# Changing a minibinder against a Spo0E-like protein

The binder covers a patch of helix and loop where nonpolar side chains lie among charged and polar ones. This surface belongs to the target, a Spo0E-like sporulation regulatory protein from Methylomusa anaerophila. All structures and outcomes here are computed by a model, not measured.

Target: MLLILYLQVVFKESVILTMEKLQLLERIHKLASIVHSEDLKDFNLTEESIQEIRKALDALTEKYITCYC

Starting binder: SERKIRDLMDLAFLMFEDAYEAVQEAKSGSSSSAIEQKIERLGNTLIEILRNLFKKMKEEGEEEIYREFISTYNSFSDEKKRVFLHYILKALQ

Folding the sequences together gives this model.
Amino acid sequence: MLLILYLQVVFKESVILTMEKLQLLERIHKLASIVHSEDLKDFNLTEESIQEIRKALDALTEKYITCYC
Amino acid sequence: SERKIRDLMDLAFLMFEDAYEAVQEAKSGSSSSAIEQKIERLGNTLIEILRNLFKKMKEEGEEEIYREFISTYNSFSDEKKRVFLHYILKALQ
Repeated sequence: MLLILYLQVVFKESVILTMEKLQLLERIHKLASIVHSEDLKDFNLTEESIQEIRKALDALTEKYITCYC
Repeated sequence: SERKIRDLMDLAFLMFEDAYEAVQEAKSGSSSSAIEQKIERLGNTLIEILRNLFKKMKEEGEEEIYREFISTYNSFSDEKKRVFLHYILKALQ
């Protein structure tokens, strides 16, 4: 009984971690797609805001590397 | 074009995710000058994106993008909605 309950908890946590990893990859992919496109310059954003967007991509990438690699 | 406005909407929600995570970190008692400055910078960037998005949606009448924006907002928890609404209201000023 306790072993089966433990295995159920461990399996559920493994699935949750995998979903979190894939969600972070999706955020990185979508943000990188926008940052590296010509669309970014068409949004009438200040250079300060463009720099914040680029920093956000870098921070997400670093988070992925440190948490899942 | 519709694609560009959709990308701008996607950018708004992507930057909001970062801002929301920083707000939640500050609430957990991990608040610092660095975290508060990060919230301010991310918030200012998000407000700018939202202003441009709302302007384009109004000018071009993109009903499907408006519905997607509302649908995404409605998918948020009550607390997440409250935080996002703060930025929406700032952008509408």

The 93-residue binder meets the target with its first two helices. Each mutant is made from, and compared with, the working design, meaning the best so far. Changes always name binder residues.

## L11P

Binder L11, in helix 1, rests against target I34, F43 and I53. True or false: L11P strengthens predicted binding?

False; predicted binding gets much weaker. The model cannot place the mutant reliably on the target. Proline lacks both leucine's reach and the backbone NH that a helix needs, so it probably disrupts contact and helix together.

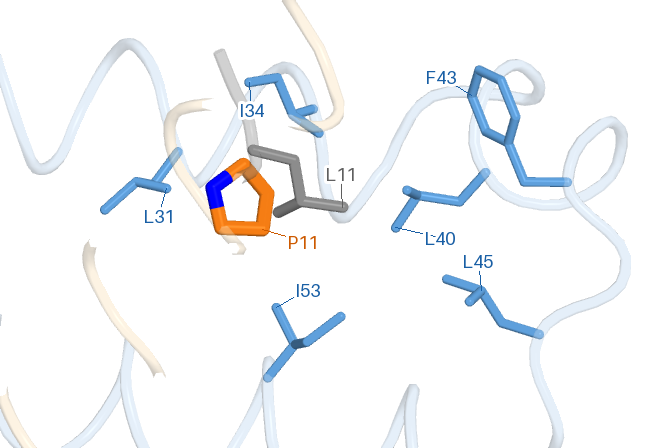
L11P beside target I34, F43 and I53, with the old side chain gray, the new one orange and target residues blue. Throughout, dashed lines are the polar contacts of just the one model drawn; the discussion ignores those that don't recur across predictions.

## L8M + A19L

In helix 1, L8 touches target F43, while A19 has no lasting target contact. Is this mutant predicted to bind more tightly than the working design?

No, about as tightly. M8 still meets F43, and L19 stays off the target. Methionine seems an adequate nonpolar substitute here.

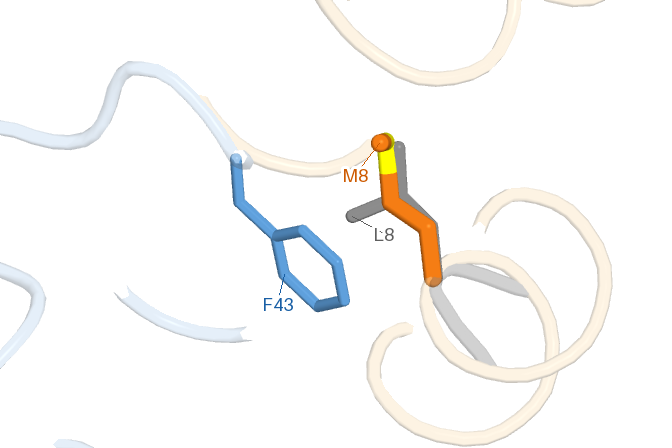
L8M beside target F43.

## D18S

D18, in helix 1, forms a salt bridge with target R27. Is D18S a good or bad idea for binding?

A good idea: predicted affinity rises, and D18S enters the working design. Serine only grazes target R27 and A56. Losing a salt bridge does not explain a gain, but a small neutral residue may be easier to bury here, while binder E21 remains to pair with R27.

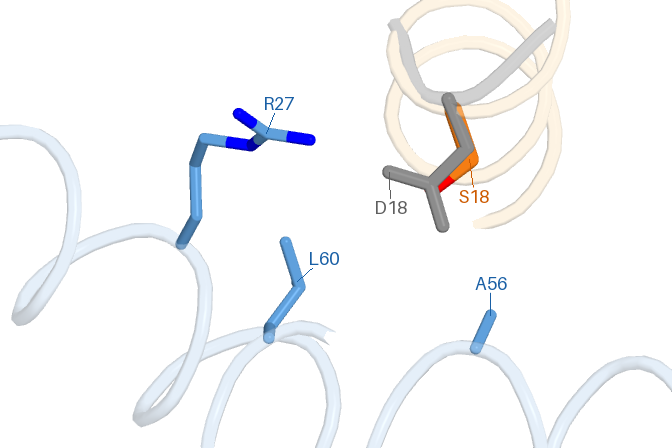
D18S with target R27, A56 and L60.

## L8Y + E48D

L8 touches target F43. E48, in helix 2, lies against target L45 and T46 and hydrogen-bonds to S49 and to T46, including its backbone. How would you rate this pair?

Most likely harmful: predicted binding falls. Y8 keeps the F43 contact and adds a hydrogen bond to its backbone, while D48 keeps the hydrogen bonds but packs less against T46. Binder K4 also loses contact with target D39. Tyrosine's bulk may be awkward, though this mutant cannot separate the two changes.

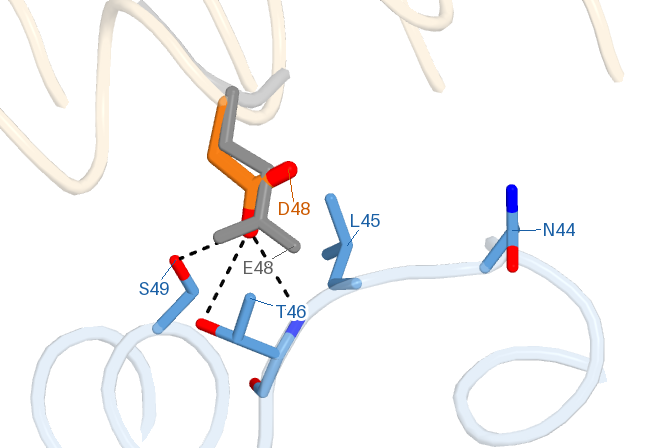
E48D with target N44, L45, T46 and S49.

## L8I + D10I

L8 contacts target F43, and nearby D10 just brushes target I34. True or false: two isoleucines here strengthen predicted binding?

False; it is essentially unchanged. I8 holds on to F43 and I10 settles against I34, so extra nonpolar contact at this edge brings no evident gain.

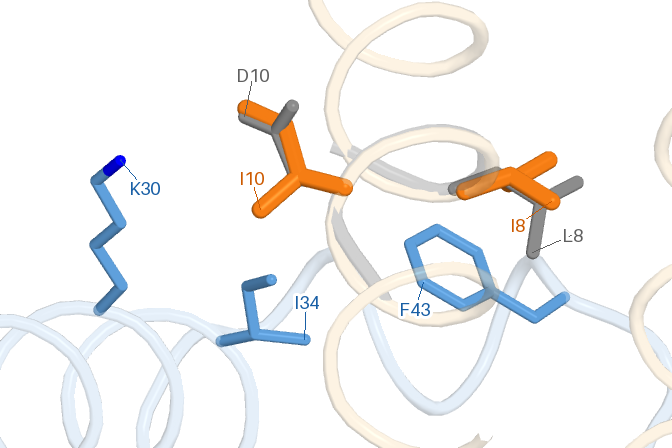
D10I and L8I with target K30, I34 and F43.

## I35L

I35, in helix 2, makes no stable contact with the target. Does the I35L mutant bind more tightly in the model?

No, about equally. Leucine does not reach the target either, and swapping similar side chains away from the interface probably disturbs little.

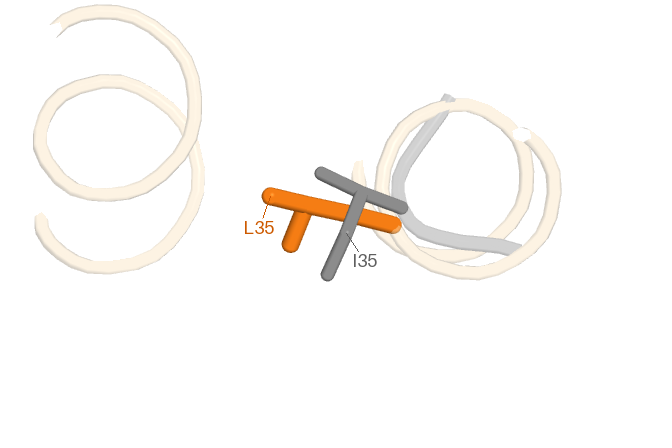
I35L, with no target residue near enough to draw.

## L14Y + E48L

L14, in helix 1, nestles against target R27, K30 and L31, while E48 hydrogen-bonds to target T46 and S49. Good idea or bad idea?

A bad idea: predicted binding drops sharply. Y14 keeps R27 and K30 but loses L31. L48 touches target L45 and T46, but its side chain cannot hydrogen-bond, and binder I49 slips off L45. Either a poorly fitting ring or the lost hydrogen bonds could be responsible.

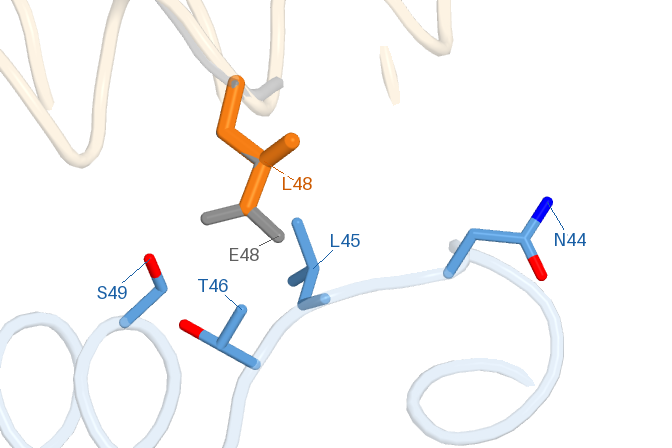
E48L with target N44, L45, T46 and S49.

## D10P

D10, in helix 1, makes only glancing contact with target I34. How would you rate proline here?

Probably harmful, with weaker predicted binding. P10 presses against I34, but binder L11 loses target I53, and binder L14 moves from target R27 and K30 to A56 and L57. Since isoleucine was tolerated here, the likely cause is proline distorting the helix.

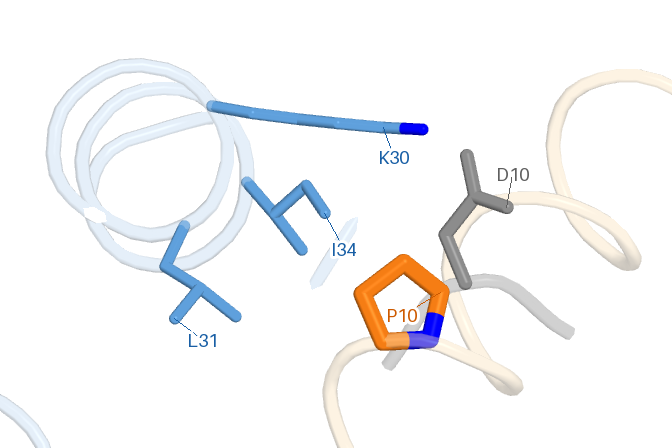
D10P with target K30, L31 and I34.

## L14F

L14 lies against target R27, K30 and L31. True or false: L14F strengthens predicted binding?

False; it gets weaker. The ring keeps L31 but trades R27 and K30 for target A56 and L57. Binder L11 loses target I53, and binder E21 loses its salt bridge to R27. The larger side chain appears to unsettle its neighbours.

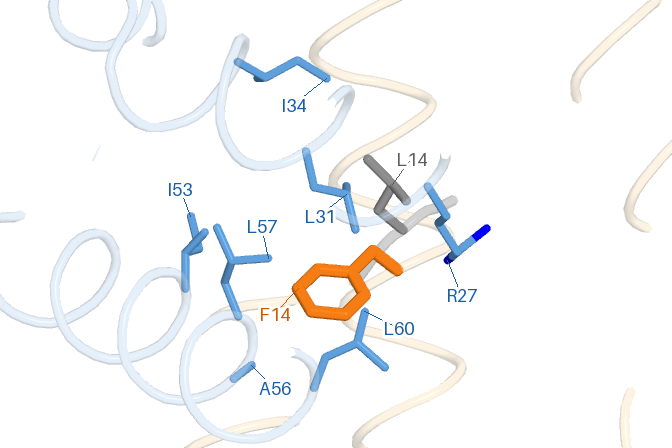
L14F with target R27, L31, A56 and L57.

## L8F + L14Y

L8 meets target F43, and L14 meets target R27, K30 and L31. Is a mutant with rings at both positions expected to bind more tightly?

No, far less tightly. F8 touches target F43 and L45, and Y14 retains leucine's partners while adding a backbone hydrogen bond with R27. However, binder L11 loses F43 and binder T45 loses target I53. The rings may crowd out central contacts, though their separate shares are unknown.

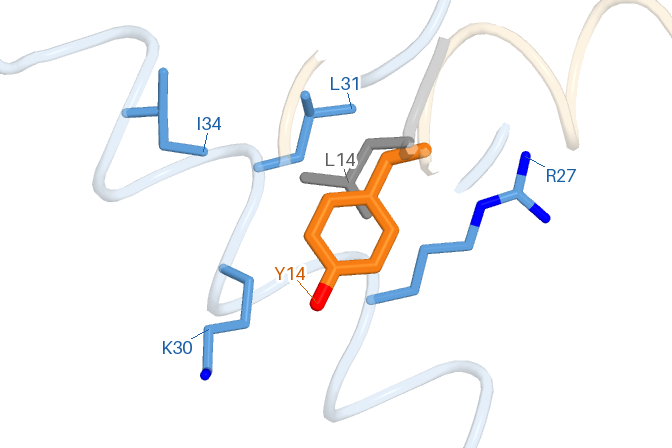
L14Y with target R27, K30, L31 and I34.

## R3Y + L14Q

R3, at the start of helix 1, forms a salt bridge with target D39, and L14 touches target R27, K30 and L31. Is replacing both a good or bad idea?

A bad one: predicted binding falls steeply. Y3 makes no lasting contact, and Q14 keeps only R27. Both the lost charge pair and the lost nonpolar packing could contribute.

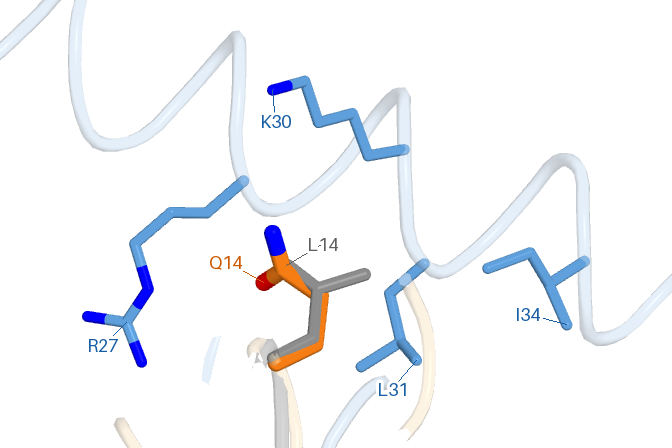
L14Q with target R27, K30, L31 and I34.

## M15I

M15, in helix 1, sits against target I53 and A56. How would you rate M15I?

Most likely neutral, with similar predicted binding. The shorter isoleucine loses A56 but keeps I53, which suggests that one nonpolar contact here can suffice.

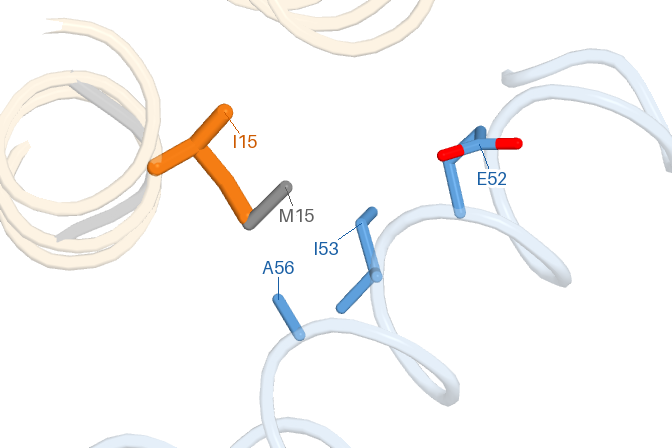
M15I with target E52, I53 and A56.

## E21D

E21, in helix 1, forms a salt bridge with target R27. True or false: E21D strengthens predicted binding?

False; it weakens. Aspartate has the same charge but is one carbon shorter, and it makes no stable target contact. Binder L14 also leaves target R27 and K30. Glutamate's reach appears to matter.

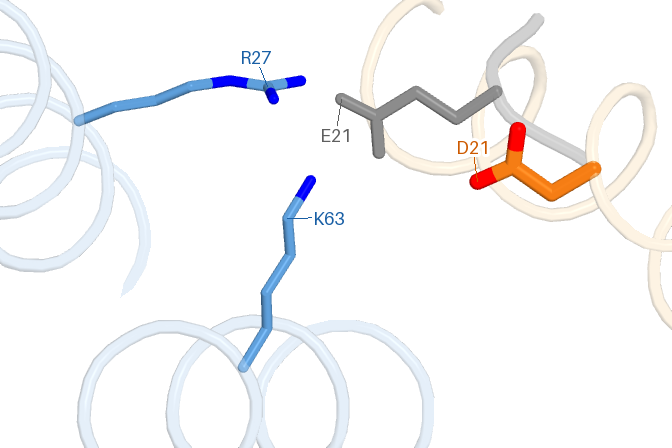
E21D with target R27 and K63.

## K4R + I49S

K4, in helix 1, touches target D39 and forms a salt bridge with target D42. I49, in helix 2, leans on target L45. Does this mutant bind more tightly in the model?

No, less tightly. R4 forms salt bridges with both aspartates, but S49 of the binder hardly reaches L45. Lost nonpolar packing may outweigh the extra charge pair, although neither change is tested alone.

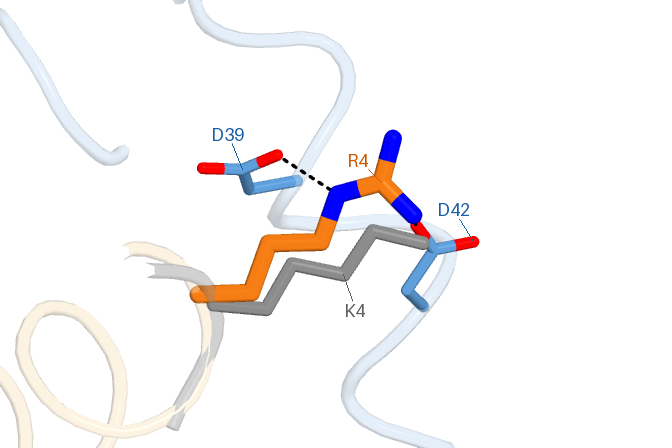
K4R with target D39 and D42.

## D7R

D7, in helix 1, sits close to target D39, which is also negative. Is D7R a good or bad idea?

A good idea: predicted affinity rises, and D7R joins D18S in the working design. Arginine lies against D39 and forms a salt bridge with it. Turning repulsion into attraction is the likely reason.

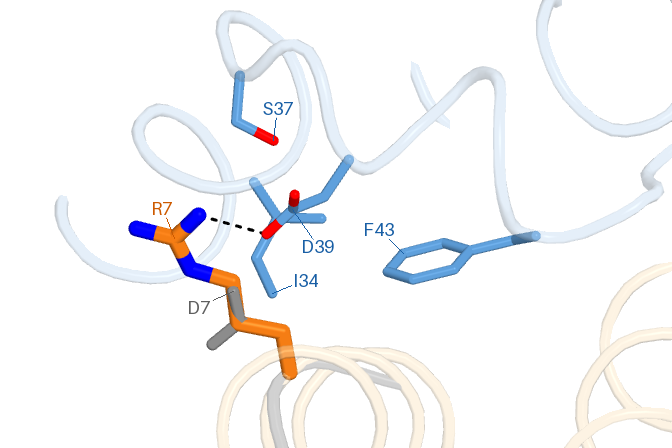
D7R with target I34, S37, D39 and F43.

## M15R + E17Y

M15 contacts target I53 and A56, while E17, also in helix 1, only skims target R27. How would you rate this pair?

Most likely very harmful, with a large predicted loss. Y17 rests against R27, but R15 makes only faint contact with target E52, I53 and A56, and binder T45 loses E52. A charge probably suits this nonpolar spot poorly, though E17Y may share the blame.

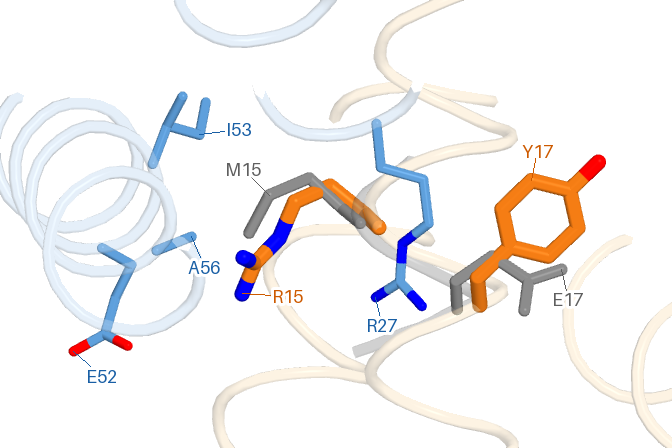
M15R and E17Y with target R27, E52, I53 and A56.

## M9K + E48D

M9, in helix 1, has no lasting target contact. E48 touches target L45 and T46 and hydrogen-bonds to T46 and S49. True or false: this pair strengthens predicted binding?

True, it improves, and both changes enter the working design. K9 stays off the target. D48 keeps the hydrogen bonds and now lies against L45 and S49, while binder R7 gains target I34 and binder N52 gains target N44.

The shorter acid may draw the loop closer, or lysine may suit the binder's surface; neither can be credited alone. The result does hint that L8Y caused the earlier loss with E48D, although the working design has changed since.

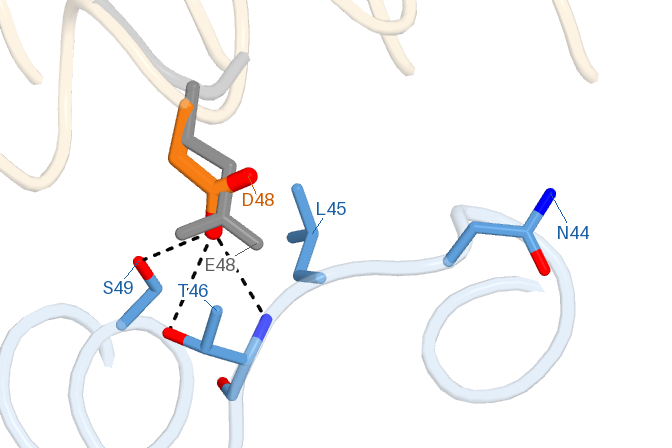
E48D with target N44, L45, T46 and S49.

## R7K + Y66L

R7 touches target I34 and forms a salt bridge with target D39. Y66, in helix 3, has no stable target contact. Is this mutant predicted to bind more tightly?

No, about as tightly, so the working design stays. K7 loses I34 but keeps the salt bridge, and L66 remains off the target. Positive charge seems to be what counts at position 7.

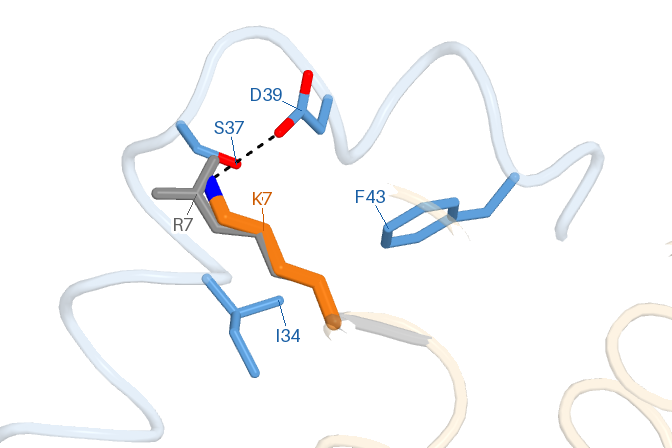
R7K with target I34, S37, D39 and F43.

## What this target wants from a binder

The best design carries D7R, M9K, D18S and E48D. It is predicted to bind far better than the starting binder, with a confidently modelled interface.

Final binder: SERKIRRLKDLAFLMFESAYEAVQEAKSGSSSSAIEQKIERLGNTLIDILRNLFKKMKEEGEEEIYREFISTYNSFSDEKKRVFLHYILKALQ

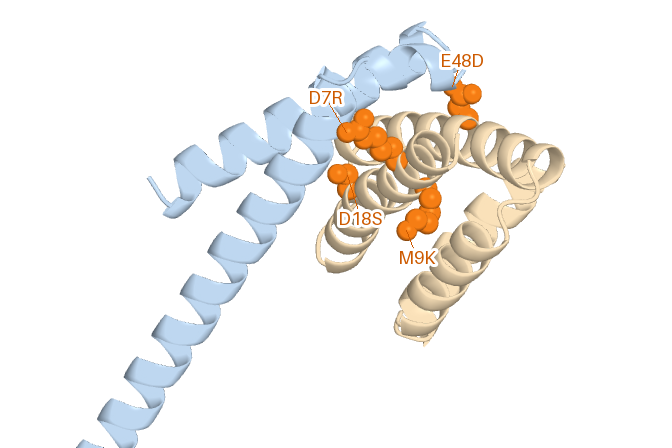
The final complex, with the target pale blue, the binder pale orange and side chains that differ from the start as orange spheres.

The predictions favor a nonpolar centre without rings. Binder L11 covers target I34, F43 and I53, and binder L14 fits against target R27, K30 and L31. Binder positions 8 and 15 accept leucine, isoleucine or methionine in the first case and methionine or isoleucine in the second. In helix 2, binder T45 meets target I53 and binder I49 meets target L45.

Around that centre, they favor matched charges: positive residues at binder positions 3, 4 and 7 for target D39 and D42, and a full-length glutamate at 21 for target R27, with serine preferred to aspartate at 18. Binder R41 pairs with target E52 but is untested. An acid at binder position 48 supplies hydrogen bonds to target T46 and S49.

The predictions argue against proline within helix 1, a ring at 14, a shorter acid at 21 and a negative charge at 7. Evidence from paired changes also cautions against rings at 8, glutamine at 14, arginine at 15, leucine at 48 and serine at 49.